Interviewer: The target is the thioesterase domain-containing protein from Dictyobacter.

Target sequence: MRIQSEDNLYFIQLTLQEVNMLYYPGVCVQIEASAHGFSASMHSVWWSIDDMHVFLTDLVRLEQQRAGTAVLVSMSPSEAILSFQSVDRVGHMIAKIDLTRSVLLSTAAQCIDHHLSVAFDIDVSLLPKLVRSFEQLIPKDEDEQQAVCT

Starting minibinder sequence: MIREVELEDVLKIAVEILVAKSDGQTYVILFTDDDDVAYLKVQDENGSKVLRASADEVFEGKLKDYIEKELGGDDERLYRYIVKQHYEFRKRR

The two are predicted to dock like this:
């Protein structure tokens, strides 16, 4: 799924990589983000399904009330923070992604962070599509063959 | 048994390293070719320790209990990520 600014200078793109219900049900995505010639591509970002349900509820409320914030935090808490925030009552909103990849420097026993933050304006009219797209990322009981596992 | 080891010794045999951070704590997951052993560096502002545990001690929660009791760490989200990553590493080998 892709969240694009109207001027095409900014985007956030989520690509499903895996669904795994074992050891905390989760969805694994690739996240691509771009702003003003800065870009990141991060693989293997895990979202817990419980957090995705809360986030989806907050997105629906944000669409209906034009107020508040919806935030989705990765299972690794600093790795990816996706948010949508209302900035007025008329439907102006901000989409934002904060990406961090931490690495261990080999001989220094020291961790360093690489960070990209992308934020841009979106309109509330985009939210129904976003809600549907996020609903499609959440595994439902649509595969009864797997759900009958004993 | 869960025990402390030296980072230098683990780095010699590590094949993949992941870092996760939350609330002033840093966890470094050090994967090796031995699926039955897990290495985890736990770091905060006061220092760090590198732990060696069995894979079973990770999945059964004994390593979490050790970290909480002996080291004062209790970040549930971060530990769930550690368990998930150990499972995913074993799966893709």

Designer: Every structure and binding outcome here is a prediction from modelled complexes, not a measurement.

Interviewer: Which way does R77L+Y81P+K84I+Y87W in the binder's fourth helix shift affinity?

Designer: Sharply downward, the prediction says. Binder K84 gives up hydrogen bonds to the backbone of target N20, L22 and Y24, which isoleucine's side chain cannot make. L77 loses the salt bridge to target D51, W87 holds no lasting contact, and the binder shifts position. Proline may also distort the helix, so no single mutation takes the blame.

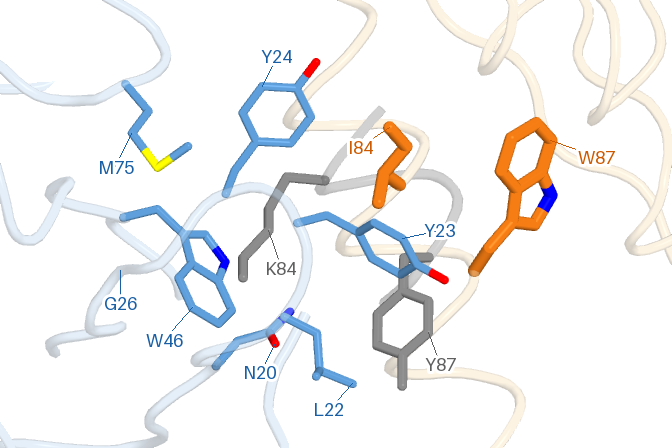
K84I and Y87W near target N20, L22, Y23 and Y24, with old side chains gray, new ones orange and target residues blue. In every panel, a dashed line is a polar contact in that particular model; the text goes by what most predictions agree on, which may be fewer bonds.

Interviewer: What does R80K alone do to affinity?

Designer: Nothing meaningful is predicted. In the fourth helix, lysine rests against target Y24 as arginine does, so arginine's larger charged tip seems unnecessary. The starting design remains the current lead.

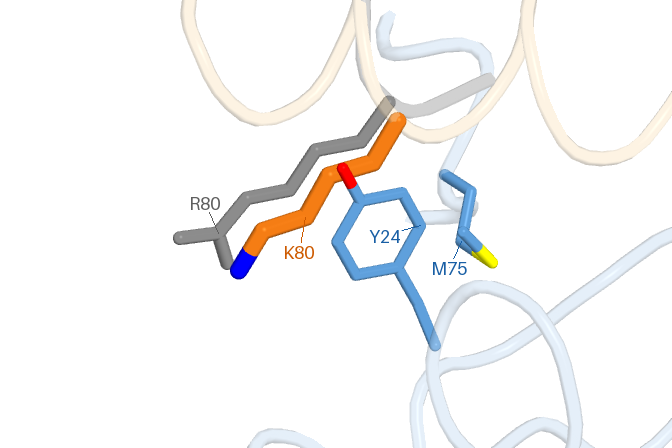
R80K beside target Y24 and M75.

Interviewer: True or false: I17V+R80K+K84E+K91L boosts affinity.

Designer: False; predicted affinity goes down. Binder E84 hydrogen bonds to target N20, but its carboxylate cannot replace lysine as a donor to the backbone. L91 loses the salt bridge to target E18. V17, in the first strand, and K80 keep their contacts, so the other mutations are likelier causes.

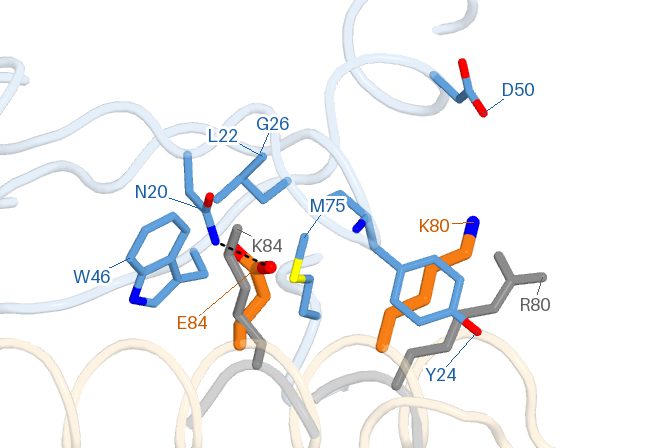
K84E and R80K near target N20, L22, Y24, W46 and M75.

Interviewer: Against the current lead, is V19T+S22A+L78F+Y81V tighter or looser?

Designer: Far looser in the prediction, with no reliable placement on the target. In the lead, binder V19 nestles among target S102, V103, L104 and C111, where threonine's hydroxyl may be unwelcome. Binder S22, L78 and Y81 lie along target M75 to P77. Without a trustworthy complex, the cause stays uncertain.

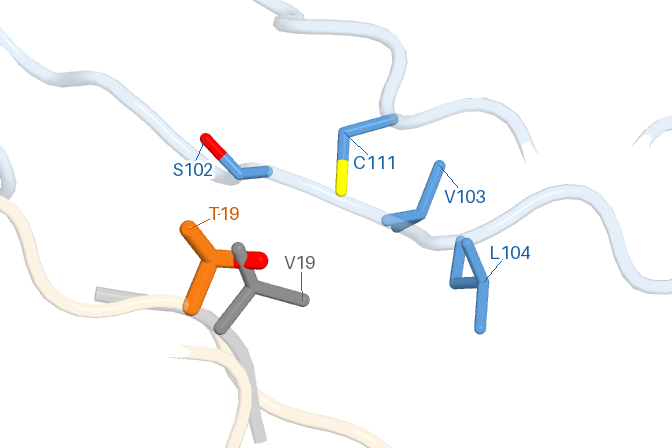
V19T with target S102, V103, L104 and C111.

Interviewer: In which direction does Y87M move affinity?

Designer: Steeply downward, as modelled. Binder Y87 lies across target N20, L22 and Y23, while methionine reaches only L22 and Y23. Since this mutation comes alone, I infer that tyrosine's shape matters and a flexible hydrophobic chain is a poor substitute.

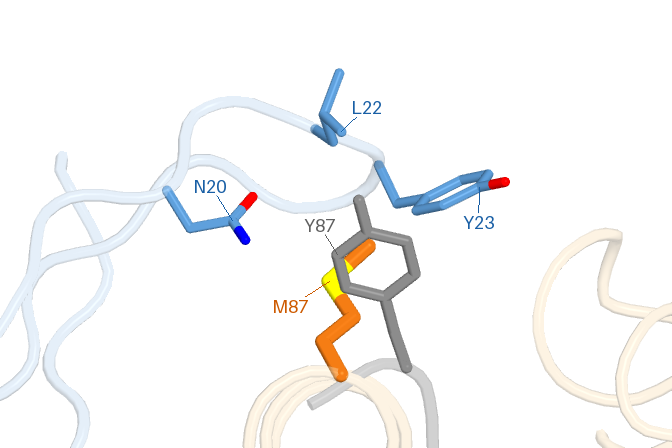
Y87M beside target N20, L22 and Y23.

Interviewer: What is the effect of E76N?

Designer: It lowers predicted affinity. Binder E76, in the fourth helix, only grazes target Y24, and asparagine drifts clear. Elsewhere, binder R77 loses its hydrogen bond to the target's S74 backbone, and Y87 leaves target L22. The effect may be indirect, since the small local change explains little.

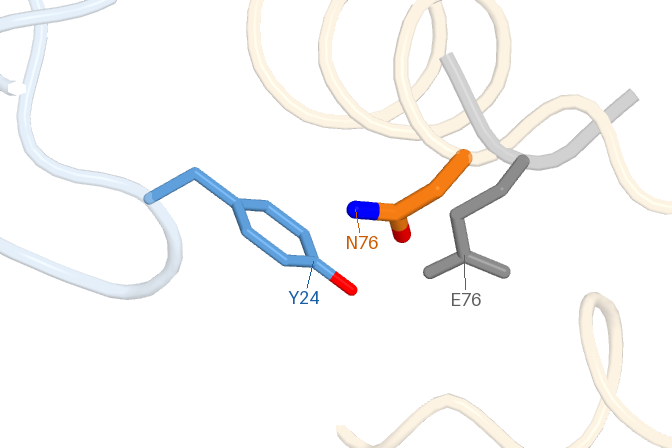
E76N near target Y24.

Interviewer: True or false: A20T+V28L+E76P+Y81V strengthens binding.

Designer: False; computed affinity drops. On the binder's strands, T20 gains a hydrogen bond to target S76 and L28 meets target L104, while V81 retains target M75 and S76. But binder Y87 slips off target L22 and Y23, and S22 off target P77, which may outweigh the gains.

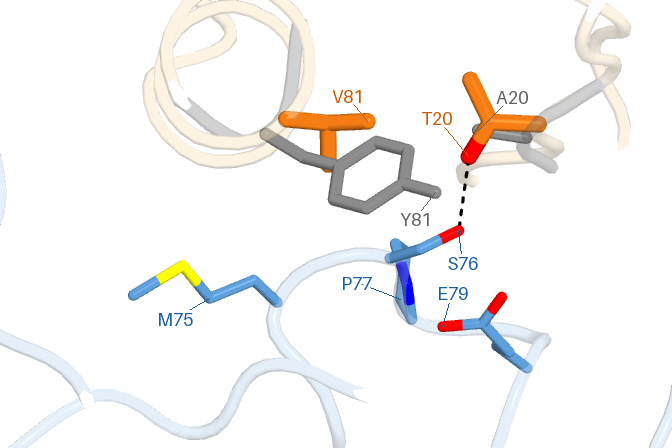
Y81V and A20T near target M75, S76, P77 and E79.

Interviewer: Is A20E+Q85R+Y87Q+K91R a tighter or looser binder than the current lead?

Designer: Looser, by prediction. Binder E20 hydrogen bonds to target S76 but sits near the like charge of target E79. Q87 bonds to target N20 and L22, yet gives up Y23. R85 reaches target S44, and R91 keeps the salt bridge to target E18. Repulsion and the missing ring are both plausible costs.

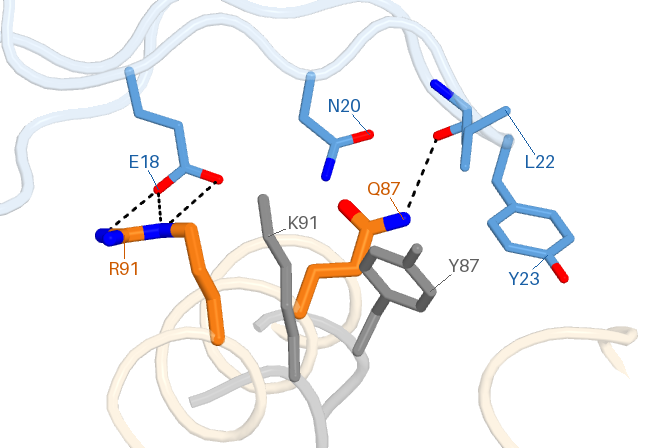
Y87Q and K91R near target E18, N20, L22 and Y23.

Interviewer: Predict how E88L shifts affinity.

Designer: Upward; affinity likely rises. Binder E88, in the fourth helix, hydrogen bonds to target N20 and touches W46, but holds a negative charge near target E18. Leucine removes that charge and fits against N20 and W46, while binder K84 gains a hydrogen bond to N20. Less repulsion and a hydrophobic partner for tryptophan probably help, although binder K91 loses its salt bridge. This becomes the current lead.

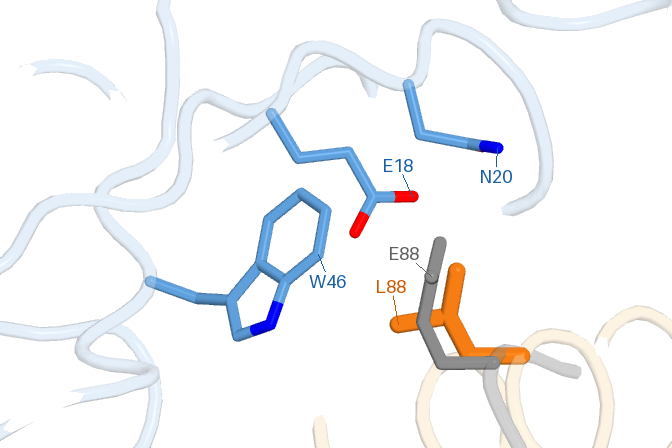
E88L among target E18, N20 and W46.

Interviewer: What does S22G do to the new lead?

Designer: Predicted affinity holds steady. Serine, in a binder loop, touches target P77 and glycine does not, so that contact appears dispensable. The lead keeps serine.

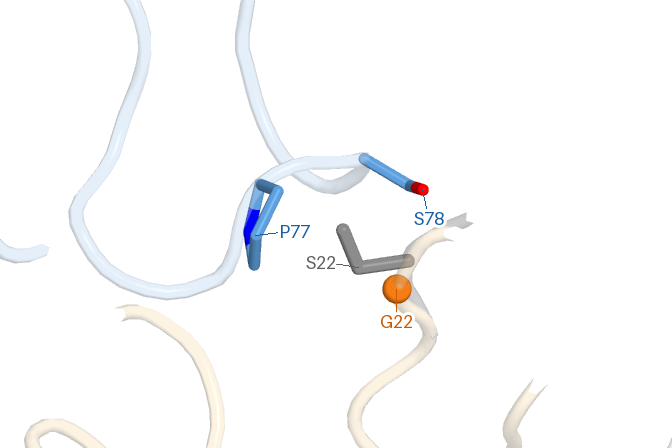
S22G beside target P77 and S78.

Interviewer: True or false: K91R alone raises affinity.

Designer: False; modelled affinity stays level. Binder K91 now leans on target T150, whereas arginine forms a salt bridge with target E18. An ion pair near the helix end may add little because water competes for both charges. The lead is unchanged.

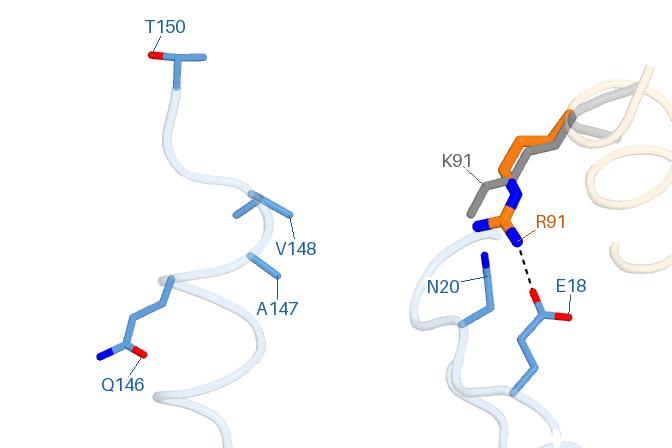
K91R with target E18, N20 and T150.

Interviewer: Does L11A+I17T+K21R+Y87R bind more tightly or more loosely than the lead?

Designer: Much more loosely, the model predicts. Binder A11, in the first helix, and T17 both pull back from target L104, and R87 keeps target Y23 but loses L22. R21 preserves the links to target S78 and D113 and adds a hydrogen bond to the C111 backbone. Lost hydrophobic contact is the likelier explanation.

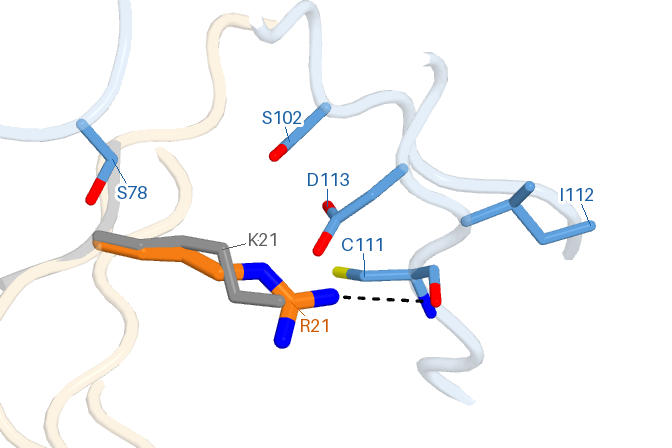
K21R near target S78, C111 and D113.

Interviewer: Where does L71F+R77K+K84R+K91R take affinity?

Designer: A long way down, in the prediction. Binder R84 keeps the hydrogen bond to the target's Y24 backbone but loses those to N20 and L22, suggesting that lysine's compact tip fits better. K77 retains the salt bridge to target D51 but loses backbone bonds to V73 and S74. R91 only brushes target N20, and loop position 71 stays off the interface. The group leaves the blame unresolved.

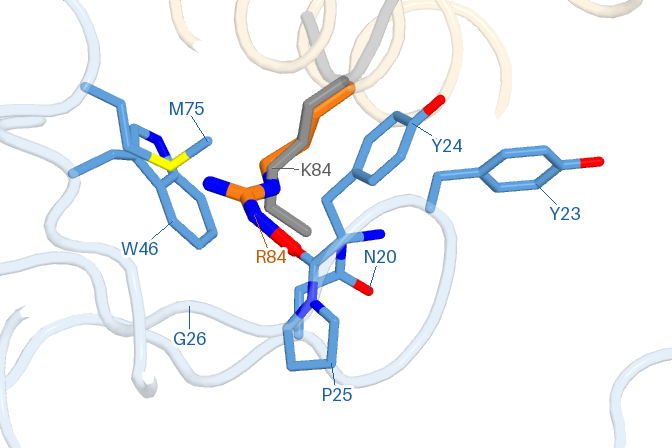
K84R near target N20, Y24, W46 and M75.

Interviewer: How does R52E+E68K+R80K+I82F affect affinity?

Designer: It raises predicted affinity, and the whole set joins the current lead. The mutated residues' contacts don't explain why: binder positions 52, 68 and 82 sit clear of the target, and K80 meets target Y24 as before. Elsewhere, binder K21 gains a backbone-to-backbone hydrogen bond with target S78, and L78 settles against target P77. The binder may sit slightly differently, but no mutation can be singled out.

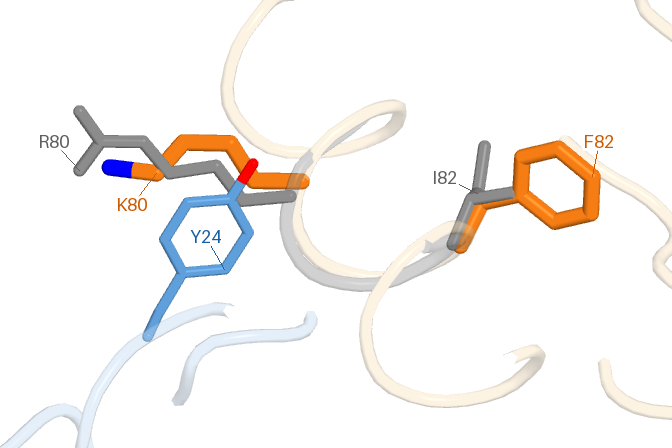
R80K and I82F with target Y24.

Interviewer: True or false: K80T improves affinity.

Designer: False; expected affinity is about the same. Threonine still touches target Y24, so binder position 80 seems to need neither length nor charge. The lead keeps lysine.

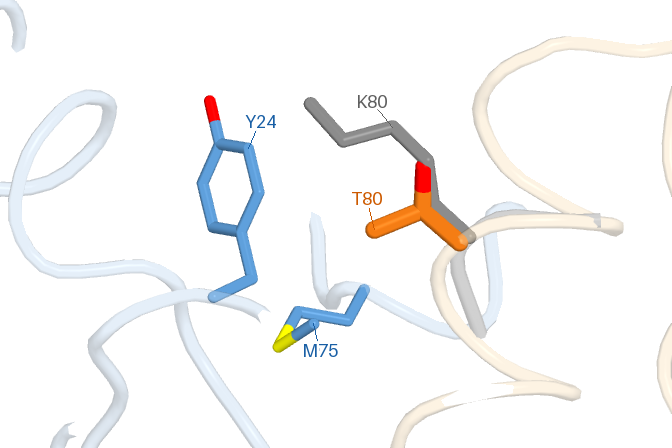
K80T beside target Y24 and M75.

Interviewer: Relative to the lead, is L7V+K21P+V28T+K80R tighter or looser?

Designer: Far looser, as computed. In the first strand, binder K21 hydrogen bonds to target S78 and forms a salt bridge with D113. Proline, with no backbone NH and no charge, loses those links and is my main suspect. However, V7 also loses target A109, and T28 its faint contact with target L104 and C111. R80 stays on target Y24.

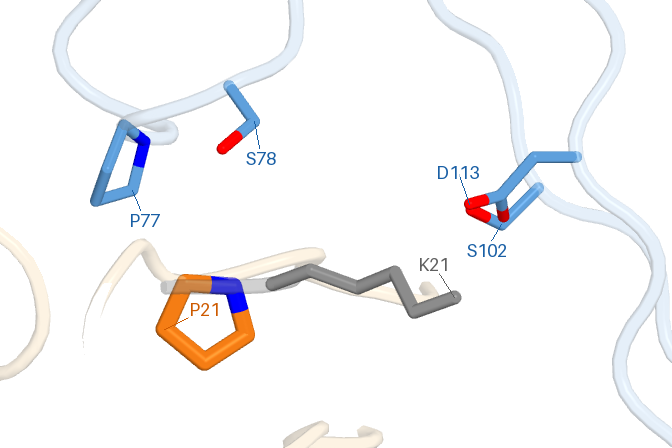
K21P near target P77, S78 and D113.

Interviewer: Which way does D35P+F59Y+R77K+K80Q push affinity?

Designer: Neither way; it is likely unchanged, and the lead stands. Binder Y59, in the second helix, meets target Y23 as phenylalanine does, Q80 stays on target Y24, and loop residue P35 lies off the interface. K77 trades contact with target P77 for a salt bridge to D51. Lysine is therefore tolerated here, which hints that it isn't the main problem in the earlier K84R combination.

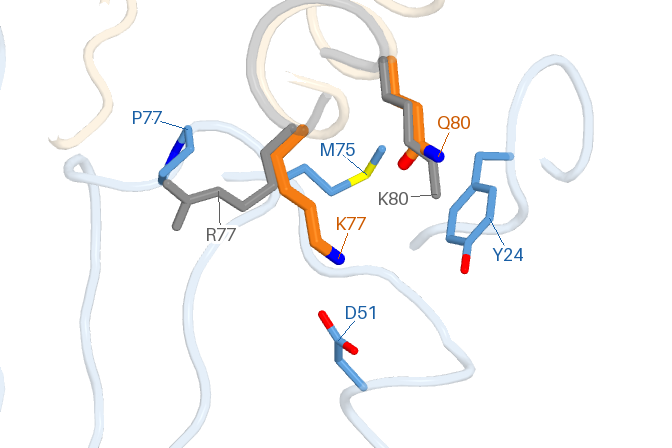
R77K and K80Q near target Y24, D51, M75 and P77.

Interviewer: What does K41N do to affinity?

Designer: Nothing appreciable in the prediction. Binder K41, in the third strand, hydrogen bonds to the backbone of target A109, and the shorter asparagine does not. That bond seems to contribute little, and the lead stays as it is.

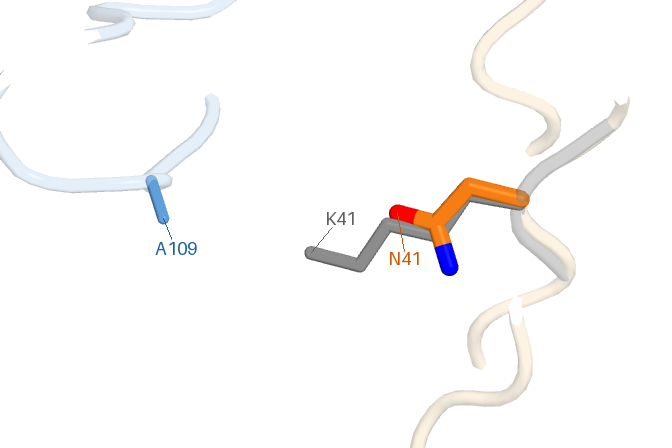
K41N near target A109.

Interviewer: Which design comes out best overall?

Designer: The one carrying R52E+E68K+R80K+I82F+E88L. It is predicted to bind far better than the start, with a confidently modelled interface.

Final sequence: MIREVELEDVLKIAVEILVAKSDGQTYVILFTDDDDVAYLKVQDENGSKVLEASADEVFEGKLKDYIKKELGGDDERLYKYFVKQHYLFRKRR

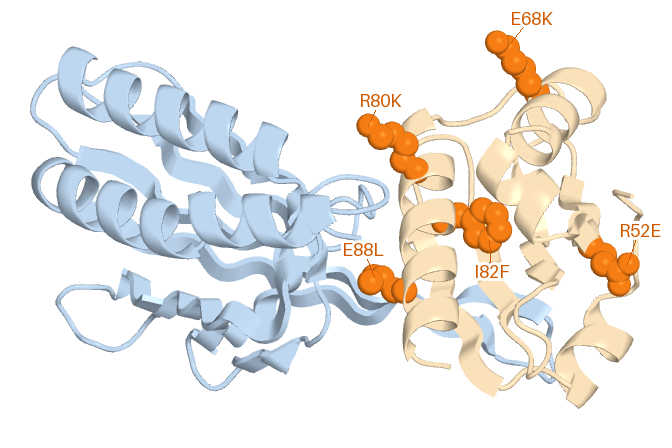
The final complex, with the target pale blue, the binder pale orange and side chains that differ from the start as orange spheres.

Interviewer: What does this target want from a binder?

Designer: Along the binder's fourth helix, the predictions favor lysine at 84 to donate hydrogen bonds to the target's N20, L22 and Y24 backbone, tyrosine at 87 against target L22 and Y23, and leucine at 88 against target N20 and W46. Single mutations support the choices at 87 and 88, while the case for 84 rests on combinations.

Combinations also favor keeping binder Y81 over target M75 and S76, hydrophobic I17 and V19 against target L104, and a residue at 21 with a backbone NH for target S78 and a positive charge for D113. Binder positions 22, 41, 80 and 91 look more forgiving.

The predictions argue against negative charge near target E18, proline at binder 21, polar replacements facing target L104, and swapping out binder K84 or Y87. An extra hydrogen bond or salt bridge does not by itself promise tighter predicted binding.